# Editing a minibinder against Bradyrhizobium adenosylmethionine decarboxylase

The binder covers a surface of Bradyrhizobium adenosylmethionine decarboxylase made mostly of beta strands, where histidines lie among aliphatic and aromatic side chains. The 77-residue minibinder rests its second and third helices on this sheet.

Target sequence: MTIDNEKEAPPALSSGATHMLIELWGAKNLDDPAIAEDAIRKAISAARATLLHLHVHKFCPGHGVSAIALLAESHITLHTWPERSYAAADVFVCGNSDPASAVPVLVEAFQPEQSDVRSFRRGVSIEPTR

Starting binder: RRIADLRTPEEFRRYLRESVARAGELARRQGNSPISLGFAETMRSLAEDLANNEDLRILRSAASAFDSMLFQKRELN

Here is the predicted structure of the unmutated complex.
Amino acid sequence: MTIDNEKEAPPALSSGATHMLIELWGAKNLDDPAIAEDAIRKAISAARATLLHLHVHKFCPGHGVSAIALLAESHITLHTWPERSYAAADVFVCGNSDPASAVPVLVEAFQPEQSDVRSFRRGVSIEPTR
Amino acid sequence: RRIADLRTPEEFRRYLRESVARAGELARRQGNSPISLGFAETMRSLAEDLANNEDLRILRSAASAFDSMLFQKRELN
Repeated sequence: MTIDNEKEAPPALSSGATHMLIELWGAKNLDDPAIAEDAIRKAISAARATLLHLHVHKFCPGHGVSAIALLAESHITLHTWPERSYAAADVFVCGNSDPASAVPVLVEAFQPEQSDVRSFRRGVSIEPTR
Repeated sequence: RRIADLRTPEEFRRYLRESVARAGELARRQGNSPISLGFAETMRSLAEDLANNEDLRILRSAASAFDSMLFQKRELN
């Protein structure tokens, strides 16, 4: 059981995976597949991840974009809803990647009024205190 | 079937196709909204792009991404 100090967790004994859920509210530039592709490529580079395959799908005009990056150790996905001024990203990486660095890239690209980031760590052992 | 049980490229490609079928079924239950059909089409087109792919790293990543998309889709409808 972890205490409220999860930001201050001791050094991991093994590599863990990080899964980040990013929500962008009041966002802009959500209906342009070129902007989405550029943003996801920059996010991959910022996270120091290795791109294996990129798939970009444009919905009907005014209905957004899905971008799916398949990575050596997992994935980054991005889905936009211009009609709701909303975007959601899913960053799941492990090893020596830096997923937190993807967040400012997405914020710069989509200029949200508010962002919400939740992250989860996997495979990290934390010695419980009594 | 869980991703951890898959071993071969063909098993992963089948998992992707089954996930596409689940996305289509979920879209029908959600009234075939443009958003739900769009997610299903995105998954279908990526699964088609990977239909002959033999790289286990790519295929495993795709299976994981499809799981993520299916859960997100429920929350947006």

All structures and binding outcomes here come from computation, not measurement. Every edit is to the binder, and each variant is compared with the baseline, the best design so far.

## Threonine 42 to tyrosine

Thr42, in helix 2, packs against target Ser66 and Ile68. Modelled in complex with the target, the tyrosine variant is seemingly a much weaker binder. The ring keeps both contacts and reaches target His55 and His57, but is probably too bulky for the helix to sit comfortably.

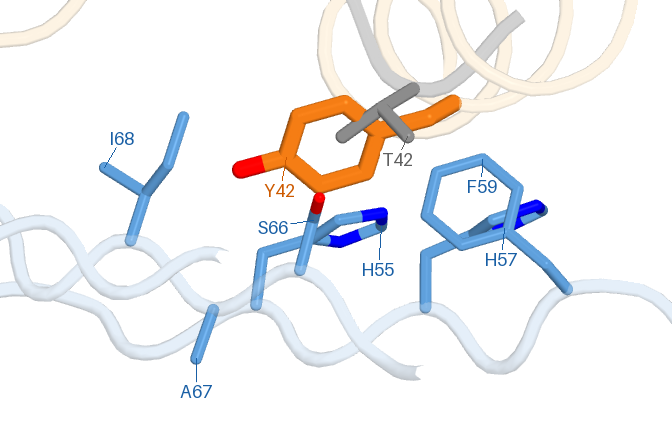
Threonine 42 to tyrosine, old side chain gray and new orange, with target residues including His55, His57, Ser66 and Ile68 in blue. Each close-up shows one of several predicted models, with close polar atoms joined by dashes; the text goes by what most predictions agree on, which may be fewer bonds.

## Alanine 62 to valine

Ala62, in helix 3, rests on target Leu70. The valine variant's predicted affinity is lower than the baseline's. Valine still meets Leu70, and binder Ser61 and Leu76 gain contacts with target Ser74 and Tyr86, respectively. The branched side chain may crowd a close fit, and it also favors helices less than alanine does.

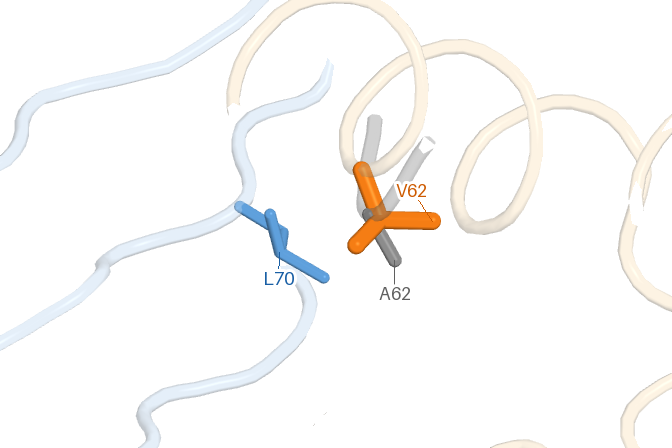
Alanine 62 to valine beside target Leu70.

## Aspartate 49 to proline

Asp49, in helix 2, hydrogen-bonds to target His55. With proline, predicted binding comes out weaker. The position loses any stable hold on the target: proline's side chain cannot replace the bond, and it may distort the helix.

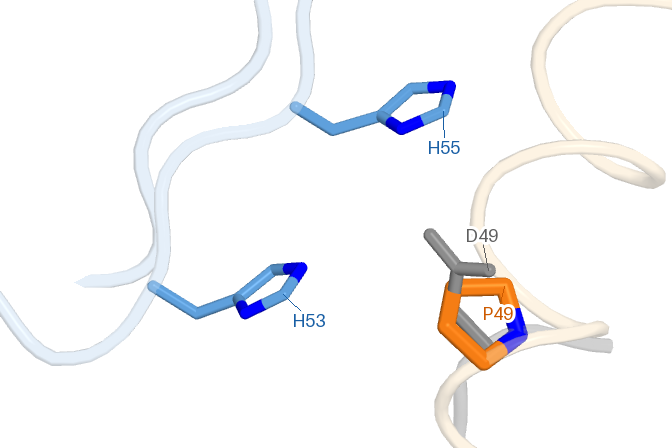
Aspartate 49 to proline near target His53 and His55.

## Aspartate 49 to glutamate

Here the same His55-bonded aspartate becomes glutamate. The edit increases the binder's predicted affinity, and this variant becomes the baseline. Glu49 hydrogen-bonds to both target His53 and His55 and packs against His53. The extra methylene probably brings both rings within reach.

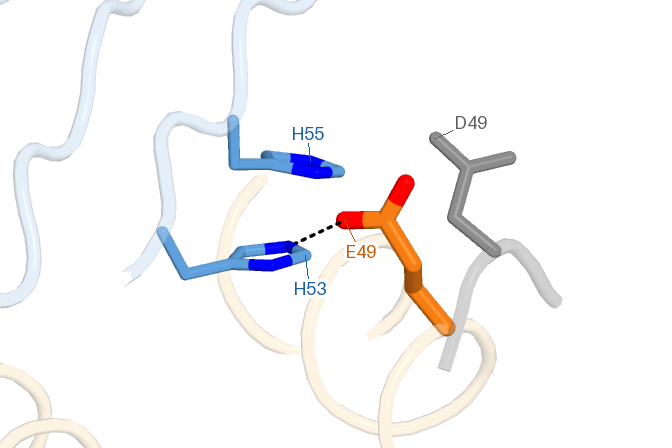
Aspartate 49 to glutamate near target His53 and His55.

## Glycine 38 to alanine and alanine 62 to phenylalanine

Gly38, in helix 2, grazes target Phe59, while Ala62 sits on target Leu70. When both edits are introduced, predicted binding is greatly weakened. The binder has no reliable placement, so new contacts cannot be read. Crowding at 62 would fit the valine result, but the edit at 38 could also contribute.

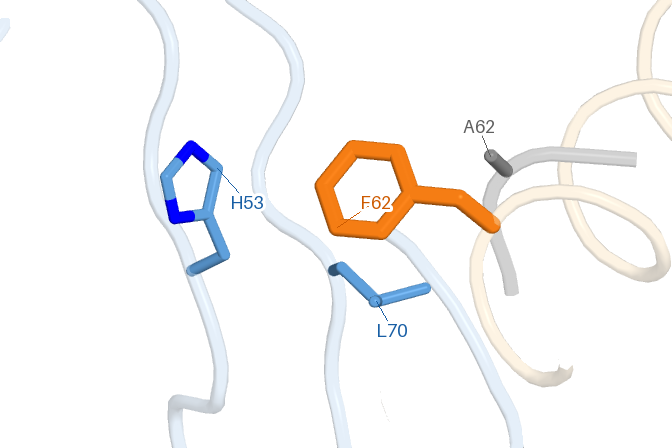
Alanine 62 to phenylalanine with target His53 and Leu70.

## Phenylalanine 39 to tryptophan and threonine 42 to isoleucine

Phe39, in helix 2, packs against target His79 and Trp81. In this baseline, Thr42 hydrogen-bonds to target Ser66 and touches Ile68 and His79. The modelled variant is seemingly a far weaker binder. The binder shifts, both positions lose His79, and Ile42 touches target His57 but cannot bond to Ser66. Binder Ile35 leaves target Arg84, and binder Glu75 loses its salt bridge to target Arg118. Added bulk is a plausible cause, at either position or both.

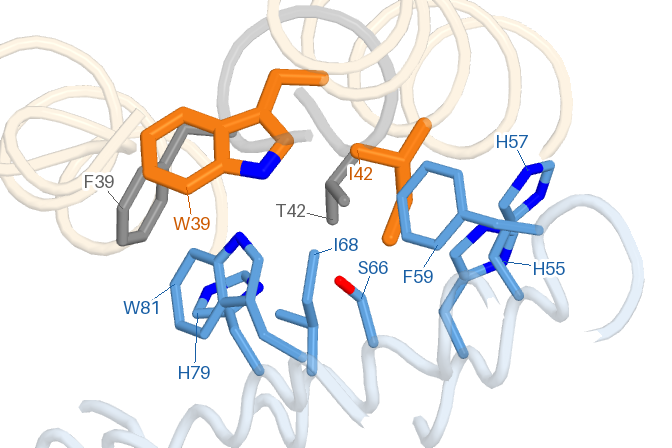
Phenylalanine 39 to tryptophan and threonine 42 to isoleucine with target His57, Ser66, Ile68, His79 and Trp81.

## Leucine 76 to tyrosine

Leu76, at the end of helix 3, lies against target Glu23. Seemingly, the tyrosine variant's computed affinity matches the baseline's, which is retained. Tyr76 only brushes target Glu23 and Arg118, and binder Glu75 loses its salt bridge. Neither original contact appears essential.

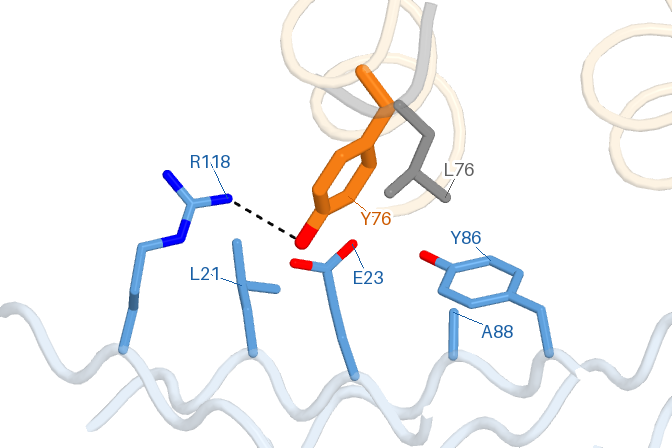
Leucine 76 to tyrosine near target Glu23 and Arg118.

## Arginine 57 to valine and leucine 76 to phenylalanine

Arg57, in helix 3, packs against target Leu52, and Leu76 against target Glu23. With both edits, predicted binding comes out weaker. Val57 keeps Leu52 and Phe76 moves to target Tyr86, while helix 2 loses contacts with target His57, Phe59 and His79. Tyrosine's tolerance at 76 casts some suspicion on the valine, but neither edit is tested alone.

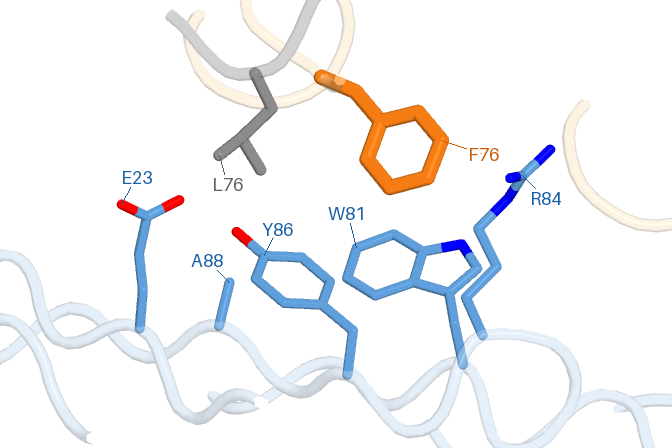
Leucine 76 to phenylalanine near target Glu23 and Tyr86.

## Asparagine 53 to glutamine and glutamate 75 to leucine

Binder Asn53, in a loop, has no lasting target contact, while Glu75, in helix 3, forms a salt bridge with target Arg118. The pair increases predicted affinity and is carried forward. Gln53 stays off the target, and Leu75 lightly touches target Leu21 and Arg118. A nonpolar side chain may suit the Leu21 neighborhood, though the credit cannot be divided.

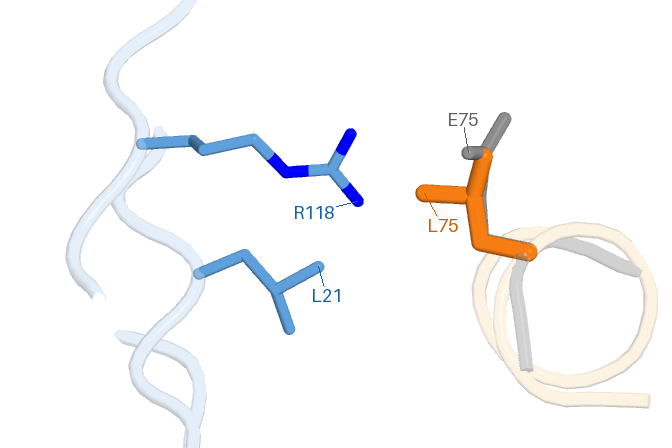
Glutamate 75 to leucine beside target Leu21 and Arg118.

## Asparagine 52 to glycine

Binder Asn52 is another loop residue without a steady partner on the target. When glycine is introduced, predicted binding is essentially unchanged, and the baseline stays. Glycine makes no stable contact either, consistent with a position outside the interface.

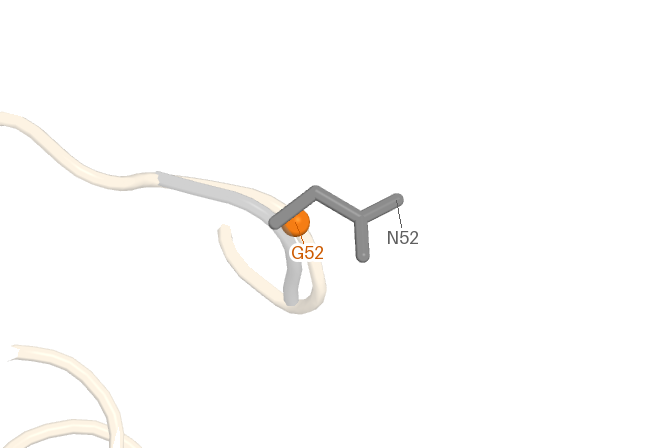
Asparagine 52 to glycine, with no target residue near enough to draw.

## Glutamate 41 to glycine and leucine 46 to glutamate

In helix 2, Glu41 touches target Phe59, and Leu46 packs against target His55 and Ile68. In the modelled complex, this variant is seemingly a weaker binder. Gly41 scarcely reaches Phe59. Glu46 keeps both partners, but binder Glu49 loses its His53 packing and His55 hydrogen bond. A charge against Ile68 could be costly, as could a flexible glycine within the helix.

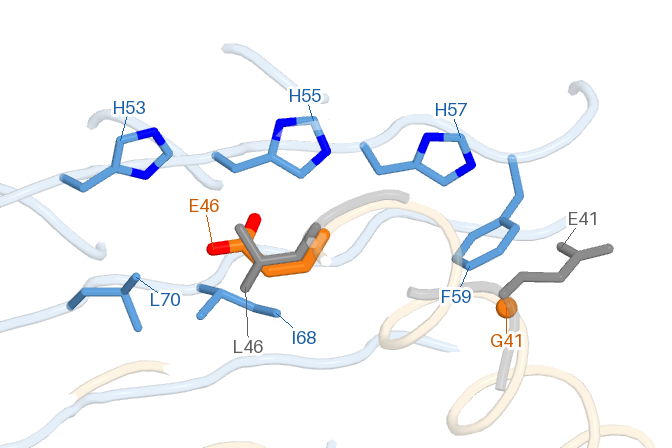
Glutamate 41 to glycine and leucine 46 to glutamate with target His53, His55, Phe59 and Ile68.

## Glutamine 72 to threonine

Gln72, in helix 3, packs against target Leu21 and Asp90 and hydrogen-bonds to Asp90. The threonine variant's predicted affinity is lower. Thr72 keeps the bond but loses the packing. Binder Leu76 gains target Trp81, while helix 2 loses contacts with target His57, Phe59 and His79. The shorter side chain may seat the helices less well in this background.

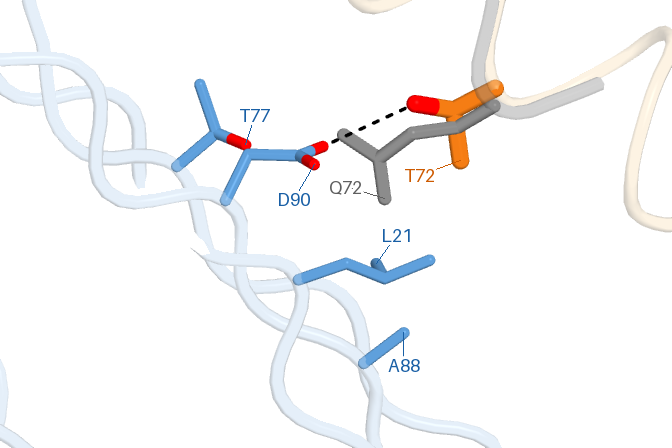
Glutamine 72 to threonine with target Leu21, Thr77 and Asp90.

## Alanine 23 to glycine and alanine 40 to tyrosine

Neither Ala23, in helix 1, nor Ala40, in helix 2, consistently touches the target. With both edits, predicted binding comes out about equal to the baseline, which is kept. Both replacements stay off the interface, probably explaining the tolerance. Binder Leu75 gains target Arg118, while binder Met69 loses target Ile68.

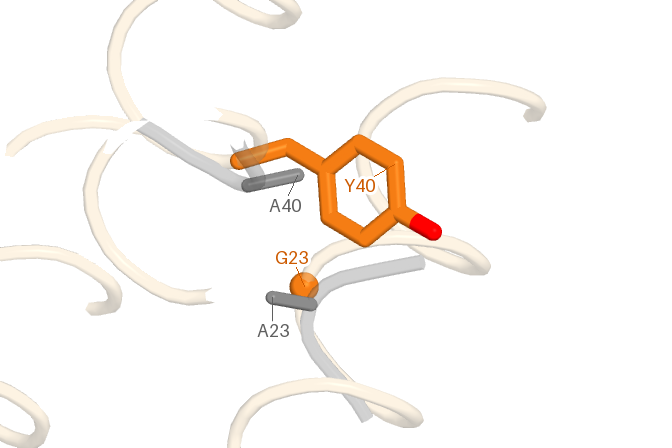
Alanine 23 to glycine and alanine 40 to tyrosine, with no target residue close enough to show.

## Phenylalanine 66 to methionine and lysine 73 to methionine

Binder Phe66 and Lys73 lie in helix 3 without stable target contacts. The two edits increase predicted affinity, giving a new baseline. Neither methionine engages the target, and binder Leu46 and Glu49 lose packing on target Ile68 and His53, respectively. The contacts do not explain the gain, which might arise within the binder's own fold.

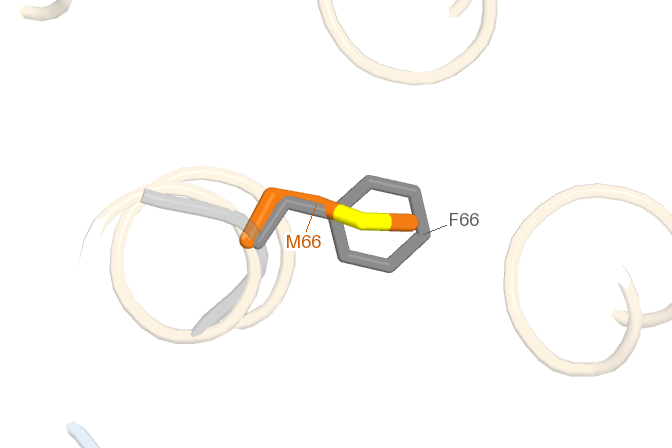
Phenylalanine 66 to methionine, with no target residue within drawing range.

## Glutamine 72 to threonine alongside Met66 and Met73

Gln72 still packs against target Leu21 and Asp90, but now hydrogen-bonds to target Thr77. When threonine enters this baseline, predicted binding is essentially unchanged, and glutamine stays. Thr72 bonds to Asp90 and this time retains Leu21, which may explain the milder result. Binder Ser68 trades hydrogen bonds with target His19 and Asp90 for ones with His75 and Arg122.

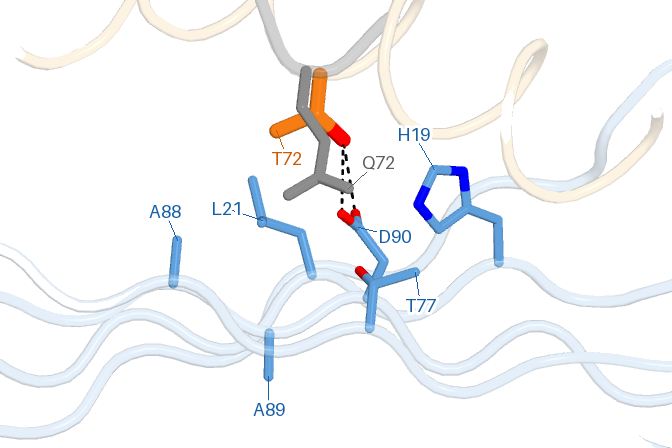
Glutamine 72 to threonine with target His19, Leu21, Thr77 and Asp90.

## Glutamate 41 to arginine and phenylalanine 71 to leucine

Glu41 rests on target Phe59, and Phe71, in helix 3, on target Phe120. The modelled variant is seemingly no different as a binder and is set aside. Arg41 keeps Phe59, while Leu71 merely grazes target His19. Unless the effects cancel, neither the charge at 41 nor the ring at 71 matters much.

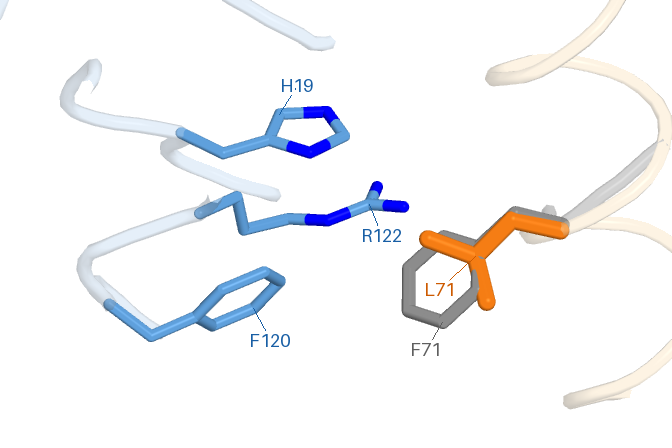
Phenylalanine 71 to leucine near target His19 and Phe120.

## Serine 61 to asparagine and alanine 65 to aspartate

In helix 3, Ser61 packs against target Leu70 and hydrogen-bonds to the backbone of target Leu71 and Ser74. Ala65 rests on target His75. This variant's predicted affinity is far lower. Asn61 keeps the backbone bonds but leaves Leu70, and binder Ser64 loses its bonds to target Ser74 and His75. Asp65 still touches His75 but sits near target Asp90, making charge repulsion a likely, though not isolated, cause.

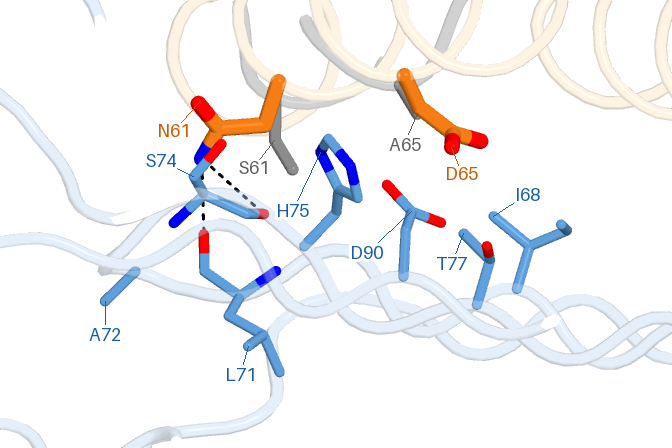
Serine 61 to asparagine and alanine 65 to aspartate with target Leu71, Ser74, His75 and Asp90.

## Arginine 2 to glutamine and serine 61 to leucine

Arg2, in a loop, has no regular target contact, while Ser61 holds target Leu70 and the nearby backbone. With both edits, predicted binding comes out about equal, and the baseline stands. Gln2 stays clear. Leu61 packs against target Leu70 and Ser74 without the backbone bonds, and binder Ala62 and Ser64 lose contacts. Nonpolar packing and a new bond from binder Ser68 to target His75 may compensate.

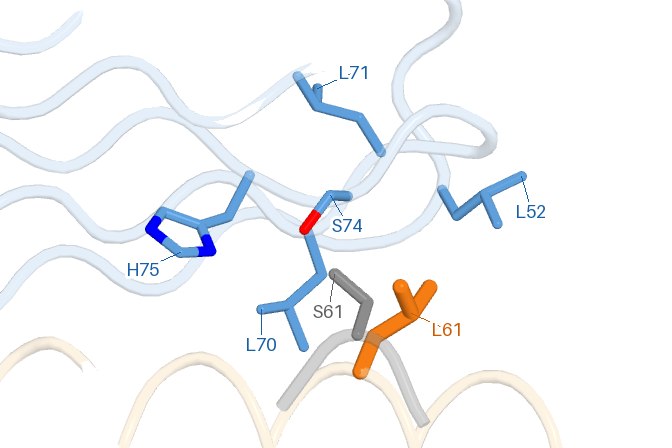
Serine 61 to leucine with target Leu70, Leu71 and Ser74.

## Isoleucine 35 to tyrosine and glutamate 49 to asparagine

Ile35, in helix 2, packs against target Trp81 and Tyr86, and Glu49 hydrogen-bonds to target His53 and His55. These edits do not appreciably alter predicted affinity and are not kept. Tyr35 adds target Arg84. Asn49 bonds only to His53, but still packs against His55, which gains a bond to binder Leu46's backbone. Gains and losses may balance.

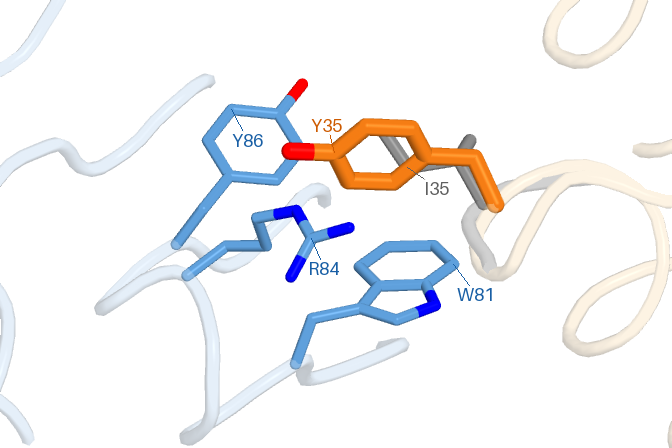
Isoleucine 35 to tyrosine with target Trp81, Arg84 and Tyr86.

## The resulting design and the target's preferences

The best design carries aspartate 49 to glutamate, asparagine 53 to glutamine, phenylalanine 66 to methionine, lysine 73 to methionine and glutamate 75 to leucine. It is predicted to bind far better than the start, with a confidently modelled interface.

Final binder: RRIADLRTPEEFRRYLRESVARAGELARRQGNSPISLGFAETMRSLAEELANQEDLRILRSAASAMDSMLFQMRLLN

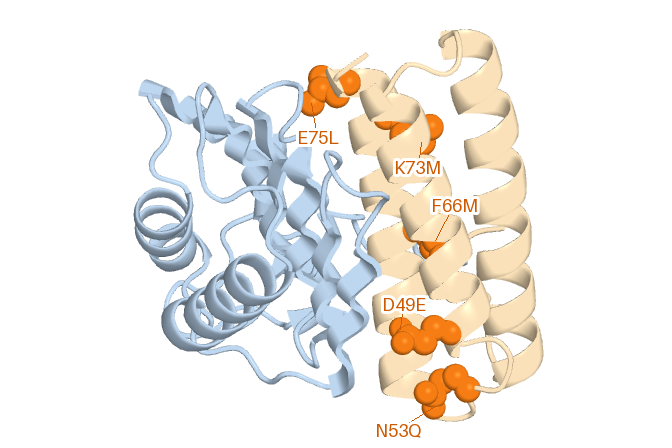
The final complex, target pale blue and binder pale orange, with side chains that differ from the start as orange spheres.

Along helix 2, the predictions favor hydrophobic residues at 35 and 39 against target Trp81, a small polar threonine at 42 by target Ser66, and leucine at 46 against target His55. Position 49 favors a polar side chain that reaches target His53 and His55, with glutamate ahead of aspartate.

Along helix 3, they favor alanines at 62 and 65 over target Leu70 and His75, with either serine or leucine at 61. Glutamine at 72 and leucine at 75 cover target Leu21. Binder Ile58, Ser64 and Ser68 also engage the target, but their alternatives are untested. The methionines at 66 and 73 are favored as a pair, without direct contact.

The predictions argue against larger side chains at 42 and 62 and proline at 49. Less certainly, because the evidence comes from paired edits, they disfavor negative charge at 46, beside target Ile68, and at 65, near target Asp90.